Side-chain preferences of a minibinder against a Flavobacteriales cupin

The surface covered by this 91-residue minibinder consists mostly of loops and their adjoining strands, and it mixes charged side chains with nonpolar ones. It belongs to a Cupin 2 conserved barrel domain-containing protein from Flavobacteriales. All structures and binding outcomes described here are computed, and none is measured.

Target sequence: MCVLTKLCEMNILDHISFSPDKPNVHYITKNERIRCFAVALGNGAVLKKHSTPVPATLIVLKGEINFAFSDREYVLRAYDTFEIPVDEIHEVFGITDQNLFLVTQQF

Starting binder sequence: NENLYLIFSPESEQAYEIMQKLKEMKKKGISPEKALELFIKDAKKFLKNHGVTEDSVLDFYSMFRYVFRKTVSEKLLEELRQRLEEILENQ

Backbone model:
Amino acid sequence: MCVLTKLCEMNILDHISFSPDKPNVHYITKNERIRCFAVALGNGAVLKKHSTPVPATLIVLKGEINFAFSDREYVLRAYDTFEIPVDEIHEVFGITDQNLFLVTQQF
Amino acid sequence: NENLYLIFSPESEQAYEIMQKLKEMKKKGISPEKALELFIKDAKKFLKNHGVTEDSVLDFYSMFRYVFRKTVSEKLLEELRQRLEEILENQ
Repeated sequence: MCVLTKLCEMNILDHISFSPDKPNVHYITKNERIRCFAVALGNGAVLKKHSTPVPATLIVLKGEINFAFSDREYVLRAYDTFEIPVDEIHEVFGITDQNLFLVTQQF
Repeated sequence: NENLYLIFSPESEQAYEIMQKLKEMKKKGISPEKALELFIKDAKKFLKNHGVTEDSVLDFYSMFRYVFRKTVSEKLLEELRQRLEEILENQ
């Protein structure tokens, strides 16, 4: 049955788009302790310099990203995980045409 | 502190500043009880300047709870929740 609306709502891909011009973000869970969200980047799209004030874990779901600090960078592909250090400024680049990663912050 | 906001929330630029203030208070040894009294004045000003929403109230609560997580009592967290809910209700 192609009209199972609830199943479409449970798929991240139904809530996001890949753009080379800007990130697209979709929250999965947001409460007082957990922020869990997906980020979609097209080719060359950038999450501009930022930091996280709380511990965060990243996992790549599709494609490849370049996770860049001022002095080091990491190319991460599907199923790679990364612990984002607190308060360290970074930016994230989309490498392929469709790059999707999940971030979980713990407050 | 250019472009340090998180794209994931419109409140991230201001929440980052508040988070840094809370972290500074803890680093100086200020108790969560004293920090609540000092912080609630800043929270009212911040929320009035950027719009009072359930998301911004949740962000303030989460930041305070995180910073003082090792010492804060459940009773103090309930007081914080009540004060933030009053701000939300009075907009």

Every substitution is made in the binder. Each variant is built on, and compared with, the running best, which is initially the starting design.

1. K23Q+L58V alters two helices. Lys23, in helix 1, hydrogen-bonds to the backbone of target Pro53 and forms a salt bridge with Asp87, while Leu58, in helix 3, rests against target Lys30, Asn31 and Glu32. Benchmarked against the running best, the variant ranks far lower for predicted binding and is set aside. No reliable bound arrangement emerges. Losing the charge or shortening the nonpolar side chain could each be responsible.

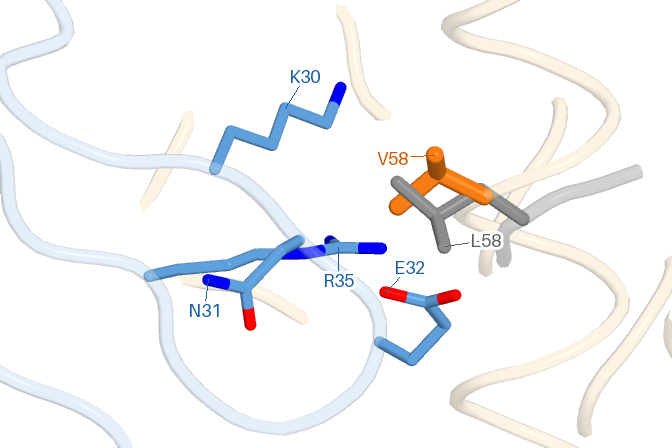
L58V is shown with the old side chain in gray, the new one in orange, and target Lys30, Asn31, Glu32 and Arg35 in blue. Throughout, dashed lines are the polar contacts of just the one model drawn; the text goes by what most predictions agree on, which may be fewer bonds.

2. Y5F removes the hydroxyl from Tyr5, a residue of the binder's N-terminal loop with no persistent target contact. In this variant, the modelled bond with the target is stronger than in the running best, and Y5F is carried forward. Phe5 lies against target Pro53, whose nonpolar ring probably suits an aromatic partner with no hydroxyl to bury.

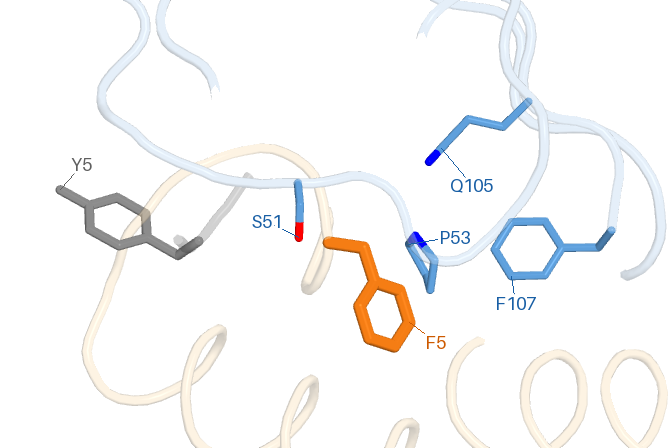
Y5F is shown near target Ser51, Pro53, Gln105 and Phe107, with the old binder superimposed on the new pose.

3. L6F enlarges Leu6, a loop residue that contacts target Val25 and Phe37 and makes a backbone hydrogen bond to His50. According to the model, L6F likely diminishes binding, so leucine stays. Phe6 only grazes target Ser51, and binder Lys23 loses its packing against target Pro53. The ring appears not to fit where leucine does.

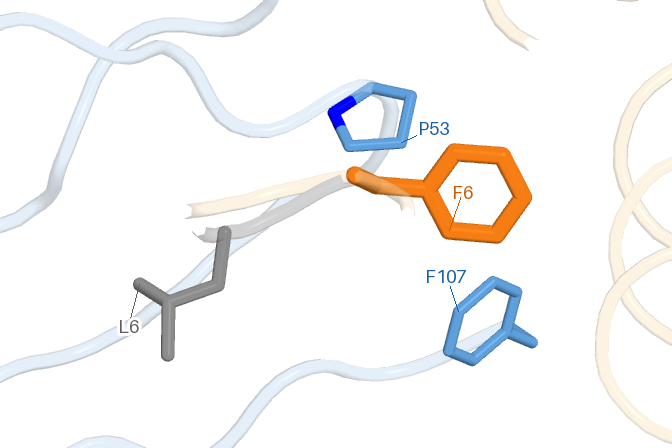
L6F is shown near target Pro53 and Phe107, with the old binder superimposed on the new pose.

4. L6F+Q14R again replaces the leucine facing target Val25, Phe37 and His50, and also changes Gln14, a helix 1 residue with no lasting contact. Predicted binding after these substitutions is much weaker, and neither is kept. The binder shifts on the target, with Phe6 against target Pro53 and Arg14 finding no partner. Both Phe6 variants give up the leucine's contacts, a plausible shared cause, although Arg14 may add to the loss.

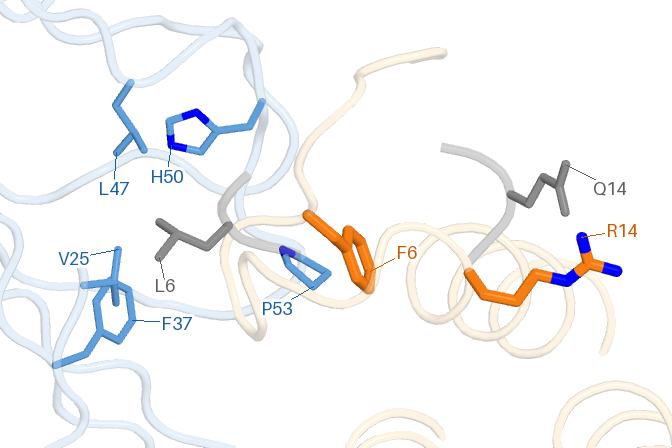
L6F+Q14R is shown with target Val25, Phe37, Leu47, His50 and Pro53.

5. Y66K replaces Tyr66 of helix 3, whose ring lies on target Val54, Pro55 and Phe107. The variant's computed grip on the target loosens sharply, and tyrosine is retained. The model cannot place this binder with confidence. A flexible, charged side chain is presumably a poor cover for this nonpolar patch.

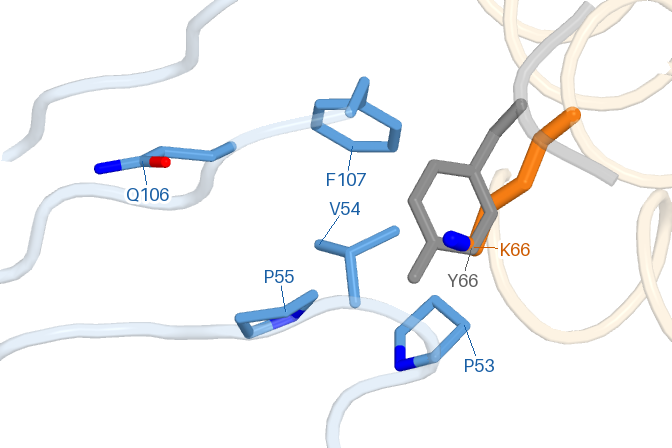
Y66K is shown with target Pro53, Val54, Pro55, Gln106 and Phe107.

6. N3I+Y16T changes loop residue Asn3, which touches and hydrogen-bonds to target Tyr27, and Tyr16 of helix 1, which rests on target Ser51 and Pro53 and hydrogen-bonds to Ser51 and Asp87. With this pair, predicted binding goes down steeply, and the running best stands. Neither new residue holds a contact, and the binder moves. Isoleucine has no polar group and threonine probably lacks tyrosine's reach, but the two effects cannot be separated.

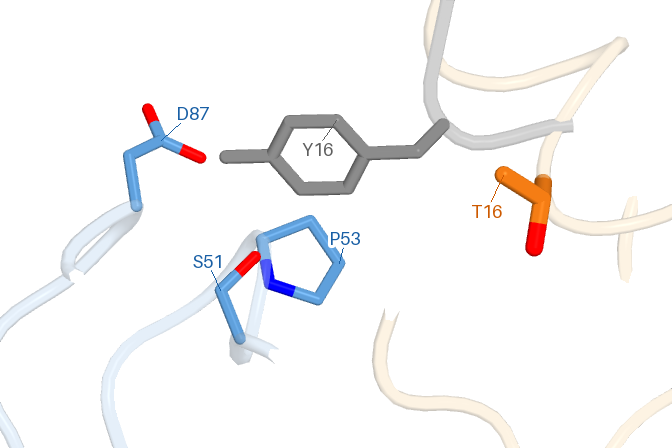
Y16T is shown with target Ser51, Pro53 and Asp87.

7. F8N+N49D replaces loop residue Phe8, which brushes target Lys49 and His50, and binder Asn49, which lies in helix 2 without a steady contact. Compared with the running best, the variant ranks lower for predicted binding and is dropped. Asn8 lightly touches target Lys48 and Lys49, while binder Asp49 remains unengaged. These contacts do not explain the decline.

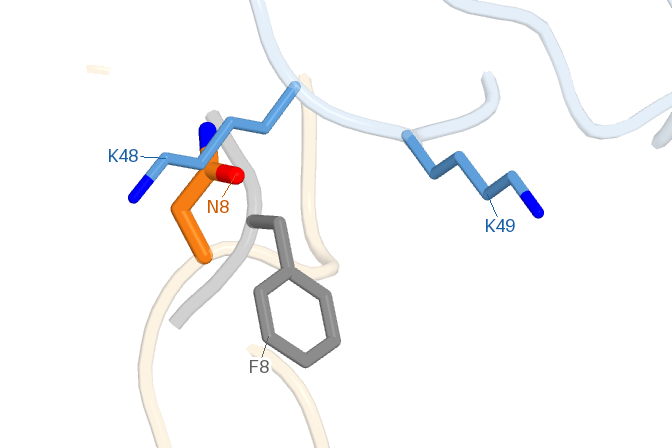
F8N is shown with target Lys48 and Lys49.

8. I7D+F8N changes adjacent loop residues: Ile7 skims target Leu47 and His50, and Phe8 skims target Lys49 and His50. In this variant, the bond with the target is predicted to be stronger than in the running best, and both substitutions are carried forward. Contacts remain light, Asp7 with target Lys49 and His50, and Asn8 with target Lys48 and Lys49. An acidic, polar segment may suit this lysine-bearing loop. Because F8N also appears in variant 7, Asp7 is the likelier contributor, though it is not isolated here.

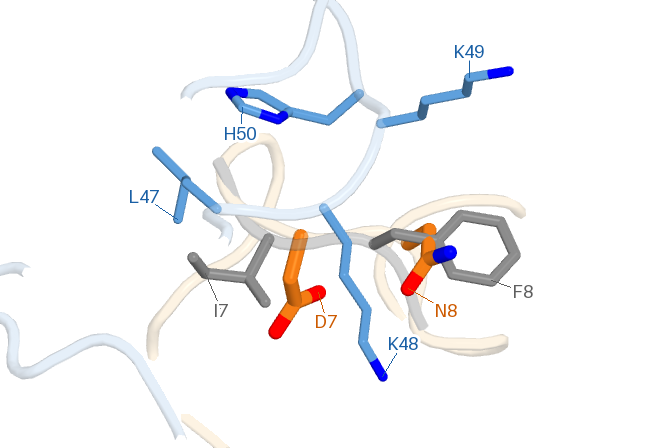
I7D+F8N is shown with target Leu47, Lys48, Lys49 and His50.

9. E2S+Q20K alters loop residue Glu2, whose backbone hydrogen-bonds to target Lys30, and Gln20 of helix 1, in marginal contact with target Pro53 and Asp87. From what the model says, the pair likely has little effect on binding, and it is not adopted. Ser2 makes backbone hydrogen bonds to target Tyr27 and Lys30, whereas Lys20 has no steady partner. Binder Asn1 and Tyr16 gain packing against target Tyr27 and Thr52, respectively. These changes may be minor or may cancel.

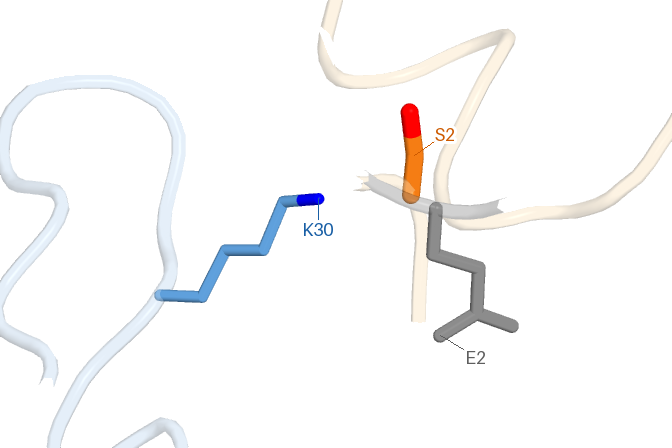
E2S is shown with target Lys30.

10. M19F+D55Q replaces Met19 of helix 1, which sits on target Pro53, and Asp55 of helix 3, which just reaches target Lys30. Binding after these substitutions is computed to be weaker, so neither is kept. Phe19 loses the proline contact, although Gln55 touches and hydrogen-bonds to target Lys30. Binder Asn3 also gains packing against target Tyr27, and binder Met63 against target Pro53 and Val54. The missing methionine contact or the lost negative charge may outweigh these additions.

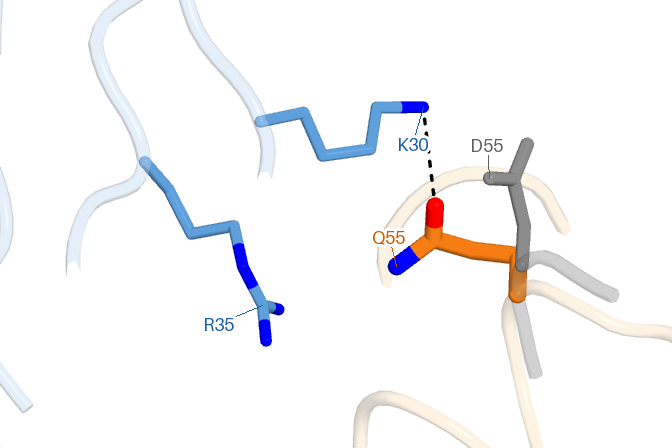
D55Q is shown with target Lys30 and Arg35.

11. D7S+Y16Q changes Asp7, at the edge of target Lys49 and His50, and Tyr16, which spans target Ser51, Pro53 and Asp87. The variant's predicted grip loosens, and the running best is unchanged. Ser7 keeps the same light contacts, but Gln16 only brushes target Ser51, and binder Glu2 loses its backbone hydrogen bond to target Lys30. As in variant 6, removing the tyrosine is a plausible cause, though the lost charge may also matter.

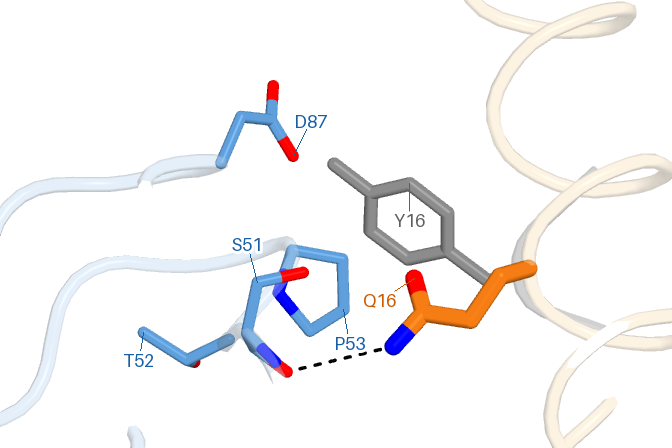
Y16Q is shown with target Ser51, Thr52, Pro53 and Asp87.

12. R65K exchanges Arg65 of helix 3, which lies against target Arg33 despite their like charges. With R65K, modelled binding goes down sharply, and arginine stays. Lys65 gains a salt bridge with target Glu32 and remains near Arg33, but no longer packs against it. The flat guanidinium groups of two arginines can stack, so lysine may keep the repulsion while losing the contact that offsets it.

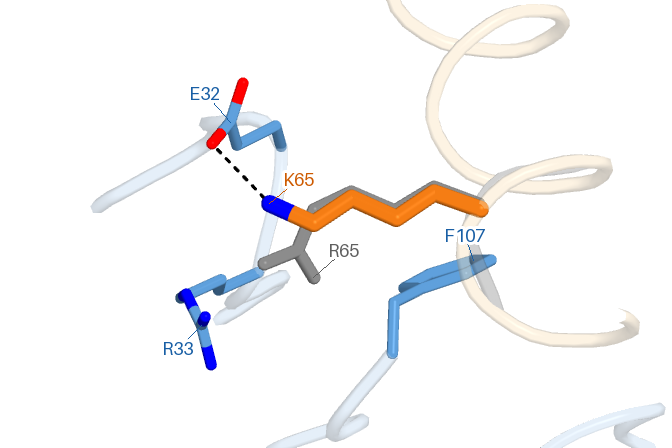
R65K is shown with target Glu32, Arg33 and Phe107.

13. E2S+V52F replaces Glu2, with its backbone hydrogen bond to target Lys30, and binder Val52, a loop residue with no persistent contact. Benchmarked against the running best, the variant ranks higher for predicted binding, and both substitutions are carried forward. Ser2 adds a backbone hydrogen bond to target Tyr27, while Phe52 stays unengaged. The same bond brings no net gain in variant 9, so an indirect effect of Phe52 is possible, and neither substitution can take sole credit.

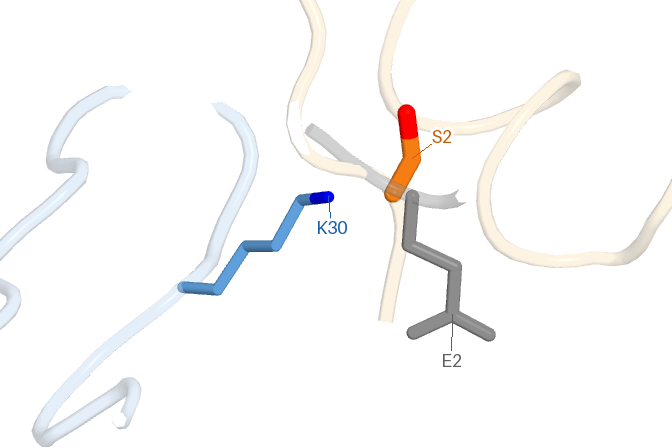
E2S is shown beside target Lys30.

14. D7T removes the charge of Asp7, which now lightly touches target Lys48, Lys49 and His50. In this variant, the computed bond with the target is weaker than in the running best, so aspartate remains. Thr7 grazes only His50, although binder Asn3 gains packing against target Tyr27 and hydrogen bonds to Tyr27 and Gln105. This single substitution supports the inference that Asp7 attracts the target lysines, an interaction that needs no tight contact.

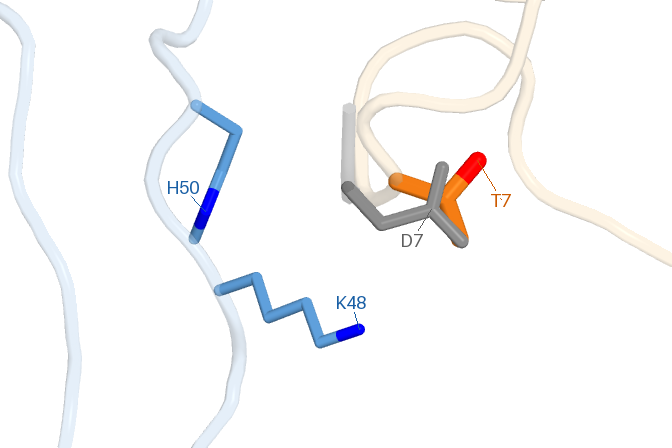
D7T is shown with target Lys48 and His50.

15. S62K lengthens Ser62 of helix 3, which nestles against target Glu32 and Phe107 and hydrogen-bonds to Arg35 and the Glu32 backbone. According to the model, S62K likely diminishes binding greatly, and it is discarded. Lys62 hydrogen-bonds instead to the backbone of target Asn31 and lies against Glu32, Arg33, Arg35 and Phe107. The salt bridge to target Lys30 passes from binder Asp59 to Asp55, and binder Leu4 and Tyr16 gain hydrogen bonds to target Arg35 and Ser51, respectively. Despite these contacts, a long cation probably fits poorly in a small site flanked by arginines.

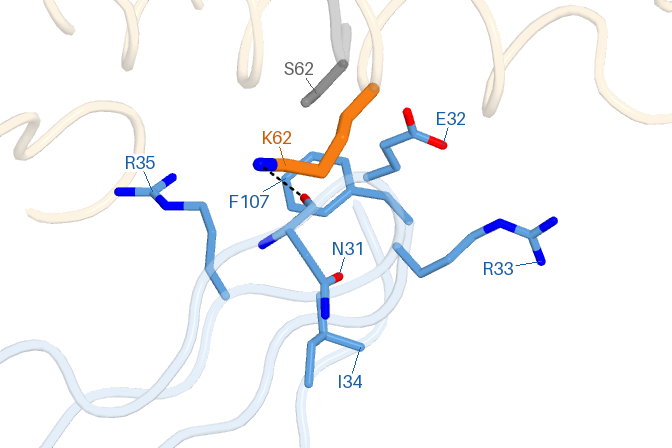
S62K is shown with target Asn31, Glu32, Arg33, Ile34, Arg35 and Phe107.

16. R81K changes Arg81 of helix 4, which forms a salt bridge with target Glu32. Predicted binding after R81K is about the same, and the running best is retained. Lys81 makes no lasting contact, which suggests that this salt bridge contributes little.

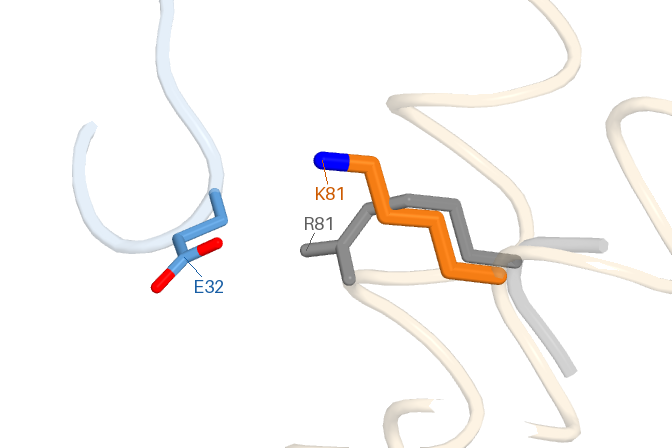
R81K is shown with target Glu32.

The best design overall is variant 13, which carries E2S+Y5F+I7D+F8N+V52F. It ranks far above the starting design for predicted binding, and its interface is modelled with confidence.

Final binder sequence: NSNLFLDNSPESEQAYEIMQKLKEMKKKGISPEKALELFIKDAKKFLKNHGFTEDSVLDFYSMFRYVFRKTVSEKLLEELRQRLEEILENQ

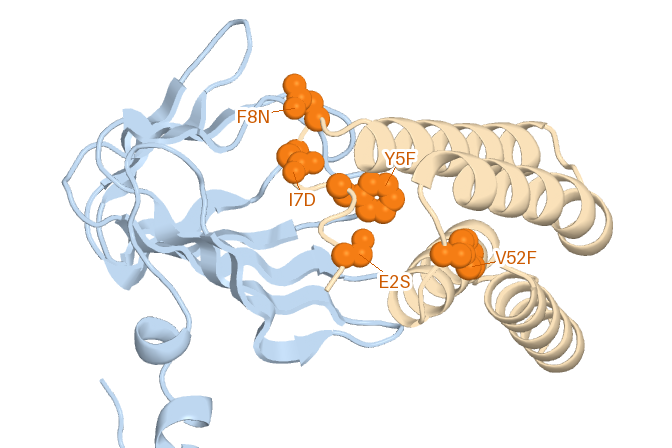
The whole final complex is shown with the target in pale blue, the binder in pale orange, and side chains that differ from the start as orange spheres.

The predictions favor a binder that covers the target's nonpolar Pro53, Val54, Pro55 and Phe107 with aromatic side chains, namely phenylalanine at position 5 and tyrosine at 66. They also favor leucine at 6 against target Phe37, a negative charge at 7 near target Lys48 and Lys49, a small hydrogen-bonding residue at 62, and arginine at 65 beside target Arg33. Binder Tyr16, Met19 and Lys23, gathered around target Pro53, and binder Leu58, against the target's Lys30 to Glu32 segment, appear worth keeping, although the evidence comes only from paired substitutions. Position 81 tolerates lysine. The predictions disfavor lysine at 62, 65 or 66, phenylalanine at 6, and threonine at 7, even where such a change creates new contacts.